The chloroplast ribosomal protein uS15c of Cycas taitungensis poses a problem of mixed chemistry. The site in question is largely helical, with leucines, isoleucines and a tryptophan lying among basic and other polar side chains. A binder has to cover the greasy parts without stranding the polar groups away from water.

The target sequence: MPKNSPIRSSLILKERRRSVESQIYHLTDRILRLTHHLELHRRDYSSQRGLWQILGKRKRLLVYLSKRNRPRYEDLIGQLSIRGLKIR

The starting binder, a 118-residue nanobody: EVQLLESGGGEVQPGGSLRLSCAASGFLFQLYTMHWYRQAPGKQREWVSTIDVFGDTDYAESVKGRFTISRDNAKNTLYLQMSSLRAEDTAVYYCAREDYVRLGNFVWGQGTLVTVKP

Numbering runs sequentially along each chain and follows no antibody scheme. All structures and binding effects here are computed predictions and should not be taken for experimental results. Each mutant is built on and compared with the working design, meaning the best so far.

## Phe54 to Arg

The binder's Phe54, in CDR2, lies against target Trp52, Leu55 and Gly56. Swapping it for arginine probably leaves the nanobody binding less tightly, according to the model. The mutant cannot be placed reliably, so its contacts are unknown, but a positive charge seems ill suited to a hydrophobic patch beside target Lys59. Phe54 stays.

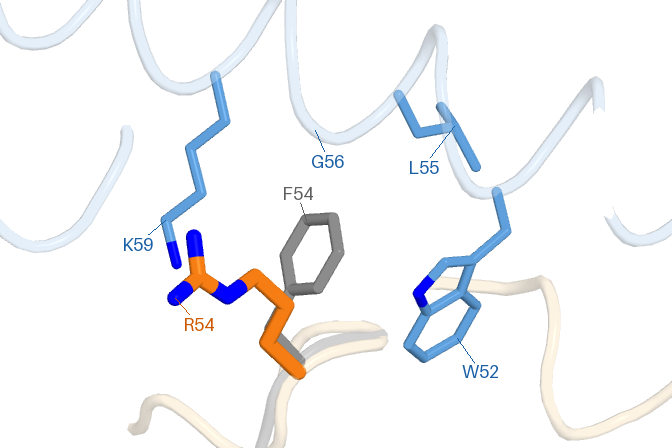
Phe54 (gray) to Arg (orange), laid onto the earlier pose, with target Trp52, Leu55, Gly56 and Lys59 in blue. Dashes in these pictures mark polar contacts in a single prediction; only those that persist from model to model count as bonds in the text.

## Gln30 to His

Gln30 in CDR1 only grazes target Gln48 and Trp52. The histidine mutant is predicted to bind far better, and it becomes the working design. His30 makes a hydrogen bond to target Gln48, perhaps because a rigid ring presents its nitrogen more steadily than a flexible glutamine presents its amide.

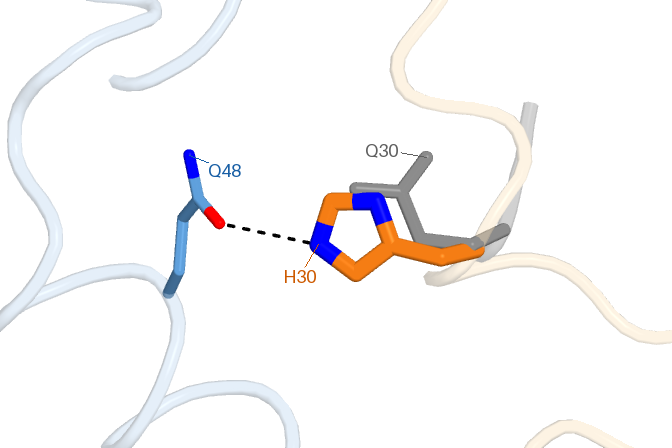
Gln30 to His, with target Gln48.

## Arg102 to Lys

Arg102 in CDR3 brushes target Leu80 and Ser81. One would expect the lysine mutant to bind about as tightly as the working design. Lys102 keeps the charge and a faint contact with Ser81, which suggests that little depends on arginine's particular head group. The swap is not kept.

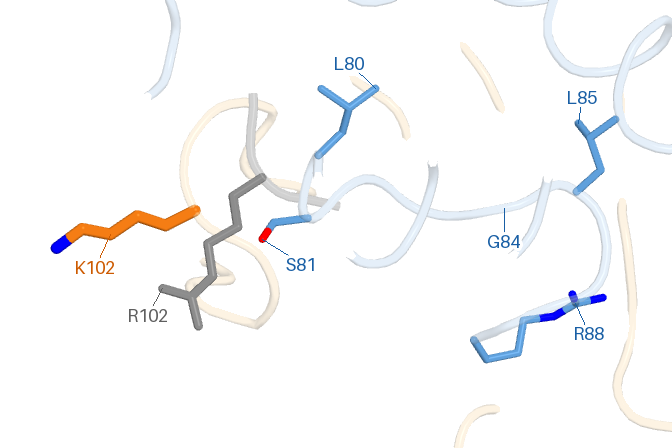
Arg102 to Lys, with target Leu80, Ser81, Gly84, Leu85 and Arg88.

## Leu31 to Phe

Leu31 in CDR1 rests on target Gln48 and Leu51. The bottom line on phenylalanine here is much poorer predicted binding. The ring keeps both contacts and adds target Trp52, but binder Leu28 loses its contact with Gln48, and His30 its hydrogen bond. This ring apparently settles in at its neighbours' expense, so Leu31 remains.

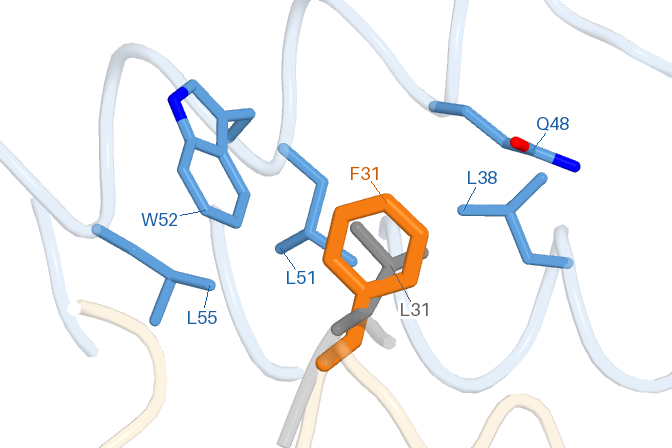
Leu31 to Phe, with target Leu38, Gln48, Leu51, Trp52 and Leu55.

## Leu28 to Gln

Leu28, also in CDR1, sits against target Leu38, Arg42 and Gln48. After the swap to glutamine, the computed affinity is far lower. Gln28 still touches Arg42 and forms hydrogen bonds to Gln48 and the backbone of Leu38. These presumably fail to repay the cost of dehydrating an amide and giving up hydrophobic contact. Leu28 is retained.

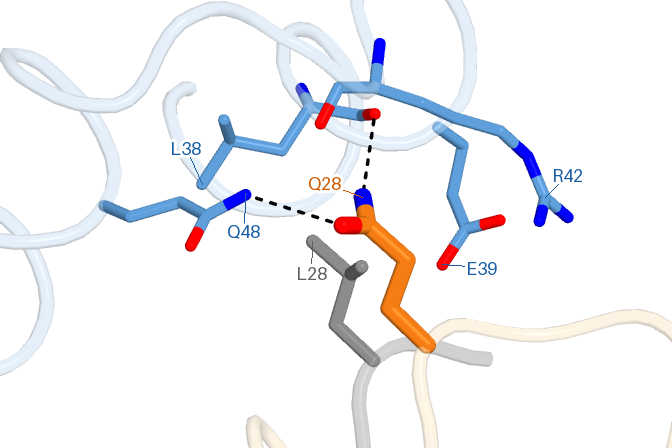
Leu28 to Gln, with target Leu38, Glu39, Arg42 and Gln48.

## Asn105 to Leu

Asn105 in CDR3 has no persistent contact with the target at this stage. Introducing leucine is predicted to leave binding essentially intact. Leucine finds no lasting partner either, so its hydrophobic surface probably goes unused. The working design is unchanged.

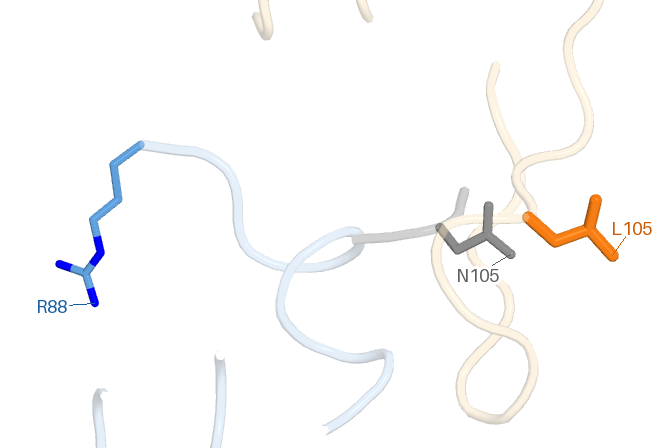
Asn105 to Leu, with target Arg88.

## Asn105 to Glu

The same unengaged binder asparagine now becomes glutamate. In the model, this probably leaves the nanobody binding about as tightly. Although target Arg88 is in the vicinity, Glu105 forms no steady contact, and a nearby opposite charge seems insufficient by itself. Asn105 stays.

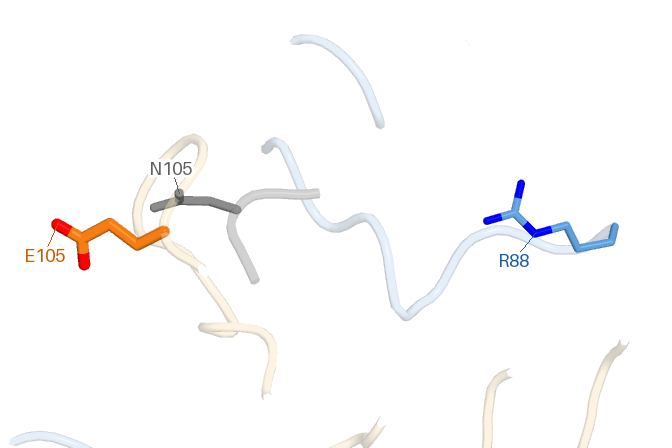
Asn105 to Glu, with target Arg88.

## Val53 to Pro

In the working design, Val53 of CDR2 lightly touches target Trp52 and Leu55. The proline mutant is predicted to bind better and is carried forward. Pro53 merely skims Trp52, and binder Leu31 loses its contact with target Gln48, so the contacts do not explain the gain. An effect on the loop's backbone shape is one possibility.

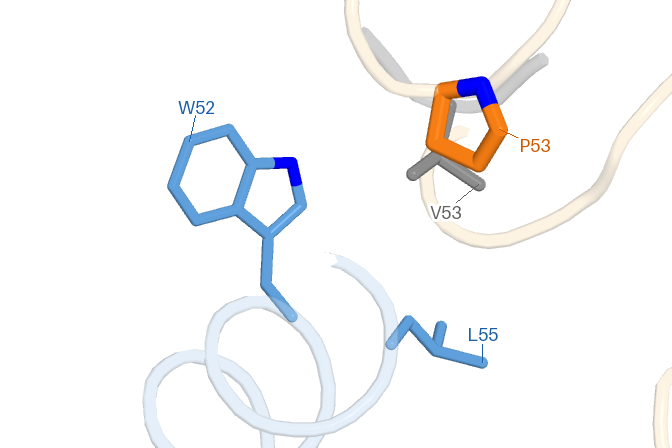
Val53 to Pro, with target Trp52 and Leu55.

## Phe54 to Val

Binder Phe54 now covers target Trp52, Leu55, Gly56 and Lys59. One would expect the valine mutant to bind far more weakly than the working design. Val54 makes no lasting contact. Binder Pro53 settles onto Trp52, but binder Asp52 and Asp56 lose their salt bridges to Lys59, and Leu28 comes off target Gln48. The ring, which is kept, appears to hold the surrounding interface in register.

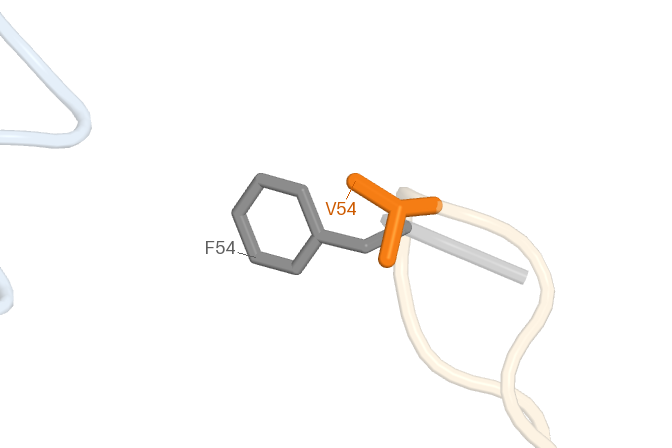
Phe54 to Val, with the old binder laid onto the new pose and no target residue close enough to draw.

## Phe54 to Ser

Serine next replaces the same binder ring over target Trp52, Leu55, Gly56 and Lys59. The predicted upshot is much poorer binding. No dependable pose emerges, but a small polar side chain would presumably leave the hydrophobic patch uncovered. The swap is dropped.

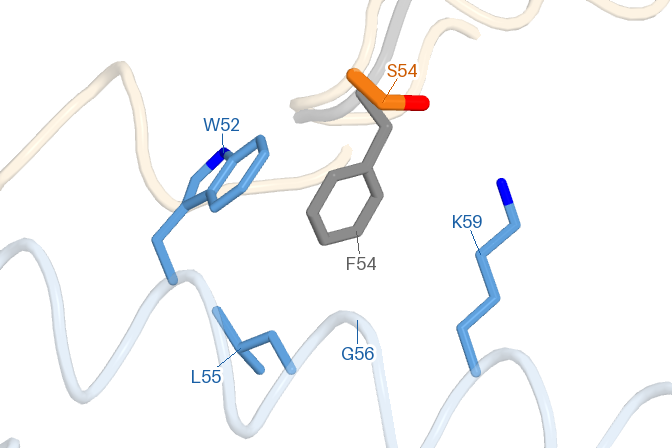
Phe54 to Ser, laid onto the earlier pose, with target Trp52, Leu55, Gly56 and Lys59.

## Leu31 to Tyr

Binder Leu31 currently leans on target Leu51 and Trp52. After the swap to tyrosine, the modelled affinity is about the same. The pose shifts: Tyr31 touches target Gln48, Leu51, Trp52 and Leu55 and hydrogen bonds to Gln48, while binder His30 reaches Trp52. The hydroxyl may explain why tyrosine fares better than phenylalanine did, although the background now also includes Pro53. With no net gain, Leu31 stays.

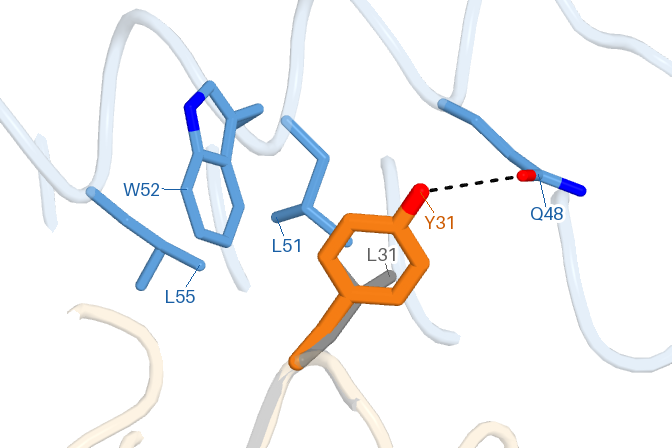
Leu31 to Tyr, the old binder laid onto the new pose, with target Gln48, Leu51, Trp52 and Leu55.

## Pro53 to Gly

Binder Pro53 makes only glancing contact with target Trp52. Introducing glycine is expected to leave binding roughly intact. Gly53 touches Trp52 just as lightly. This argues against rigidity as the source of proline's advantage; both residues may suit a turn better than branched valine does. Pro53 is retained.

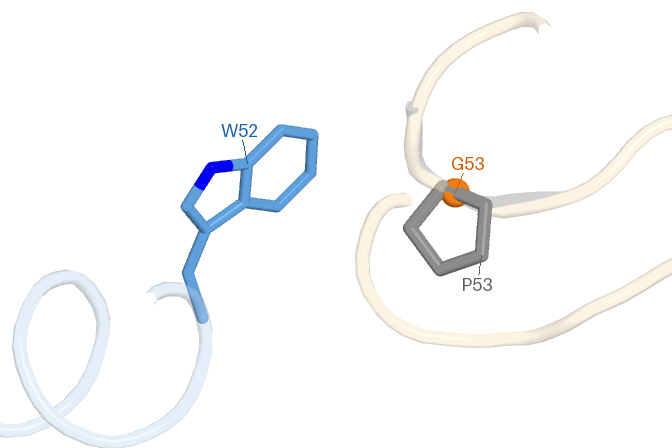
Pro53 to Gly, with target Trp52.

## Gly26 to Pro

Gly26 in CDR1 makes a backbone hydrogen bond to target Arg42. Proline here probably leaves the nanobody binding more tightly, by the model's account, and joins the working design. Pro26 has no steady contact of its own, but neighbouring Phe27 now lies against target Leu38, Glu39 and Arg42. Proline likely reshapes the loop, trading an exposed hydrogen bond for broader aromatic contact.

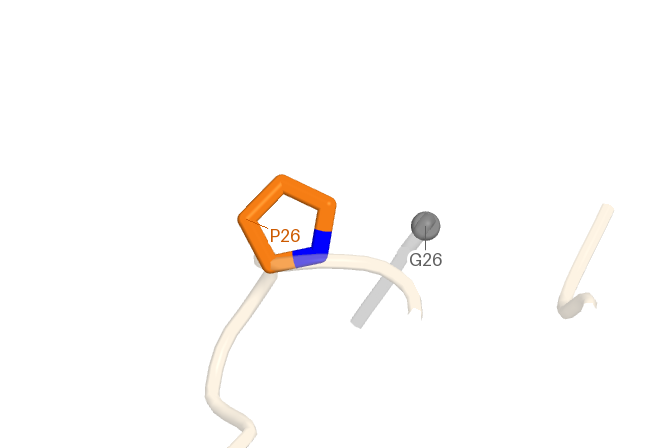
Gly26 to Pro, with the old binder laid onto the new pose and no target residue near enough to show.

## Phe54 to Asp

Aspartate replaces the binder ring that spans target Trp52, Leu55, Gly56 and Lys59. This mutant is predicted to bind far worse. Asp54 makes only a hydrogen bond to Trp52, with no salt bridge to Lys59. As with the other swaps here, losing the broad nonpolar face is the likely cause. Phe54 stays.

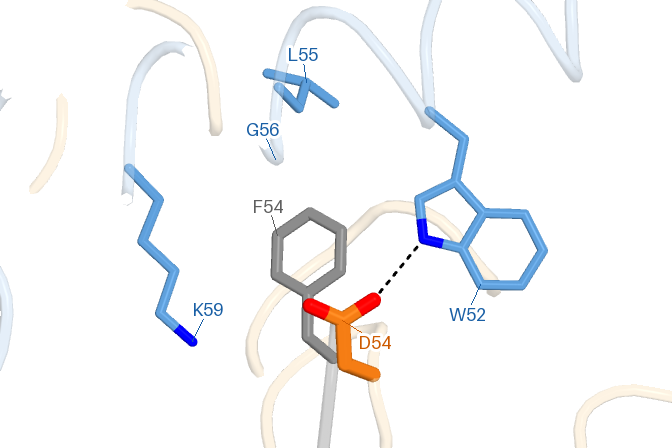
Phe54 to Asp, with target Trp52, Leu55, Gly56 and Lys59.

## Tyr100 to Phe

Tyr100 in CDR3 nestles against target Ile31, Thr35 and Leu55, hydrogen bonding to Thr35 and, through its backbone, to Arg58. One would expect the phenylalanine mutant to bind more tightly than the working design, and it is adopted. Phe100 gives up Thr35, keeps the other contacts and adds target Leu51. Binder Val101 gains target Thr28, while binder Leu31 loses Leu55. Without its hydroxyl, the ring may sit more comfortably among the aliphatic side chains.

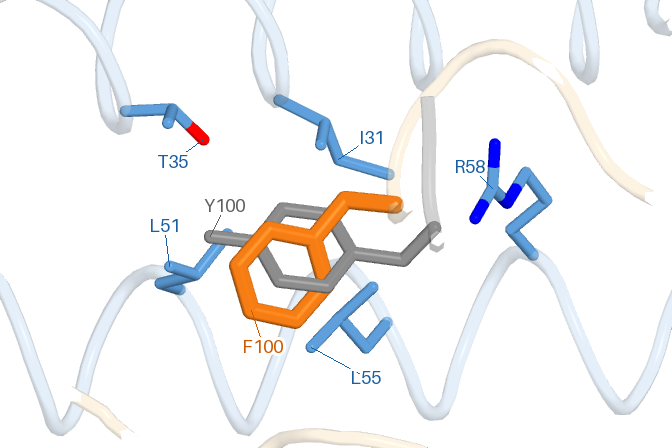
Tyr100 to Phe, with target Ile31, Thr35, Leu51, Leu55 and Arg58.

## Leu28 to Trp

Binder Leu28 now contacts target Leu38 and Gln48. The bottom line on tryptophan is poorer predicted binding. Trp28 keeps both contacts and adds target Glu39, but binder Phe27 loses Leu38 and Glu39. The bulky indole seems to crowd out its neighbour, and Leu28 remains.

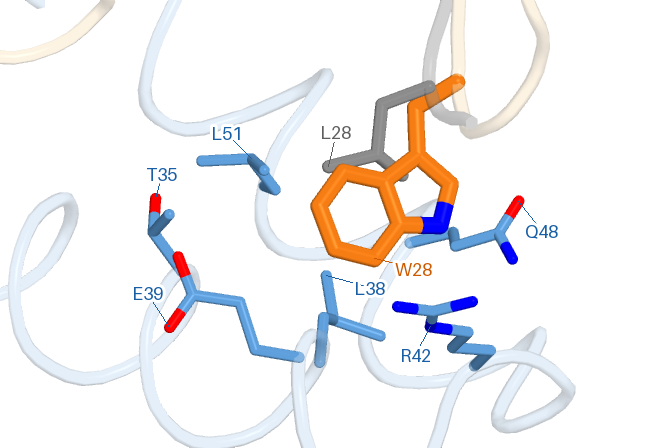
Leu28 to Trp, with target Thr35, Leu38, Glu39, Arg42, Gln48 and Leu51.

## What the target wants

The best design carries Gly26 to Pro, Gln30 to His, Val53 to Pro and Tyr100 to Phe. It is predicted to bind far better than the start, with a confidently modelled interface.

Its sequence: EVQLLESGGGEVQPGGSLRLSCAASPFLFHLYTMHWYRQAPGKQREWVSTIDPFGDTDYAESVKGRFTISRDNAKNTLYLQMSSLRAEDTAVYYCAREDFVRLGNFVWGQGTLVTVKP

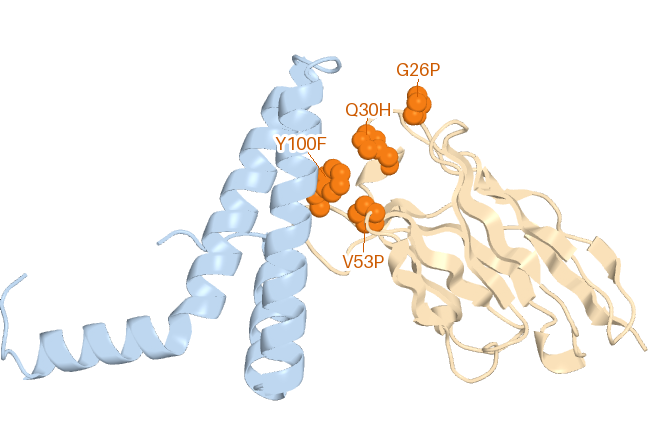
The final complex, with the target pale blue, the binder pale orange and the changed side chains as orange spheres.

The predictions favour hydrophobic contact from all three loops. In CDR2, Phe54 covers the target patch around Trp52 and Leu55, flanked by binder Asp52 and Asp56, which pair with target Lys59. In CDR3, a ring without a hydroxyl at position 100 suits target Ile31, Leu51 and Leu55. Binder residues 101 to 103 extend that surface, and Asn105 ends up hydrogen bonded to the backbone of target Ser81.

In CDR1, the models favour proline at 26 with Phe27 engaged, a medium-sized hydrophobic residue at 28, and leucine or tyrosine at 31. Histidine is preferred to glutamine at 30, though its hydrogen bond is not among the final contacts. Elsewhere, binder position 53 takes proline or glycine, and 102 and 105 tolerate the swaps tried.

The predictions argue against small or charged residues at binder position 54, glutamine or tryptophan at 28, and phenylalanine at 31. They also discourage buying a hydrogen bond at the cost of hydrophobic cover, or adding bulk that takes contacts from a neighbour.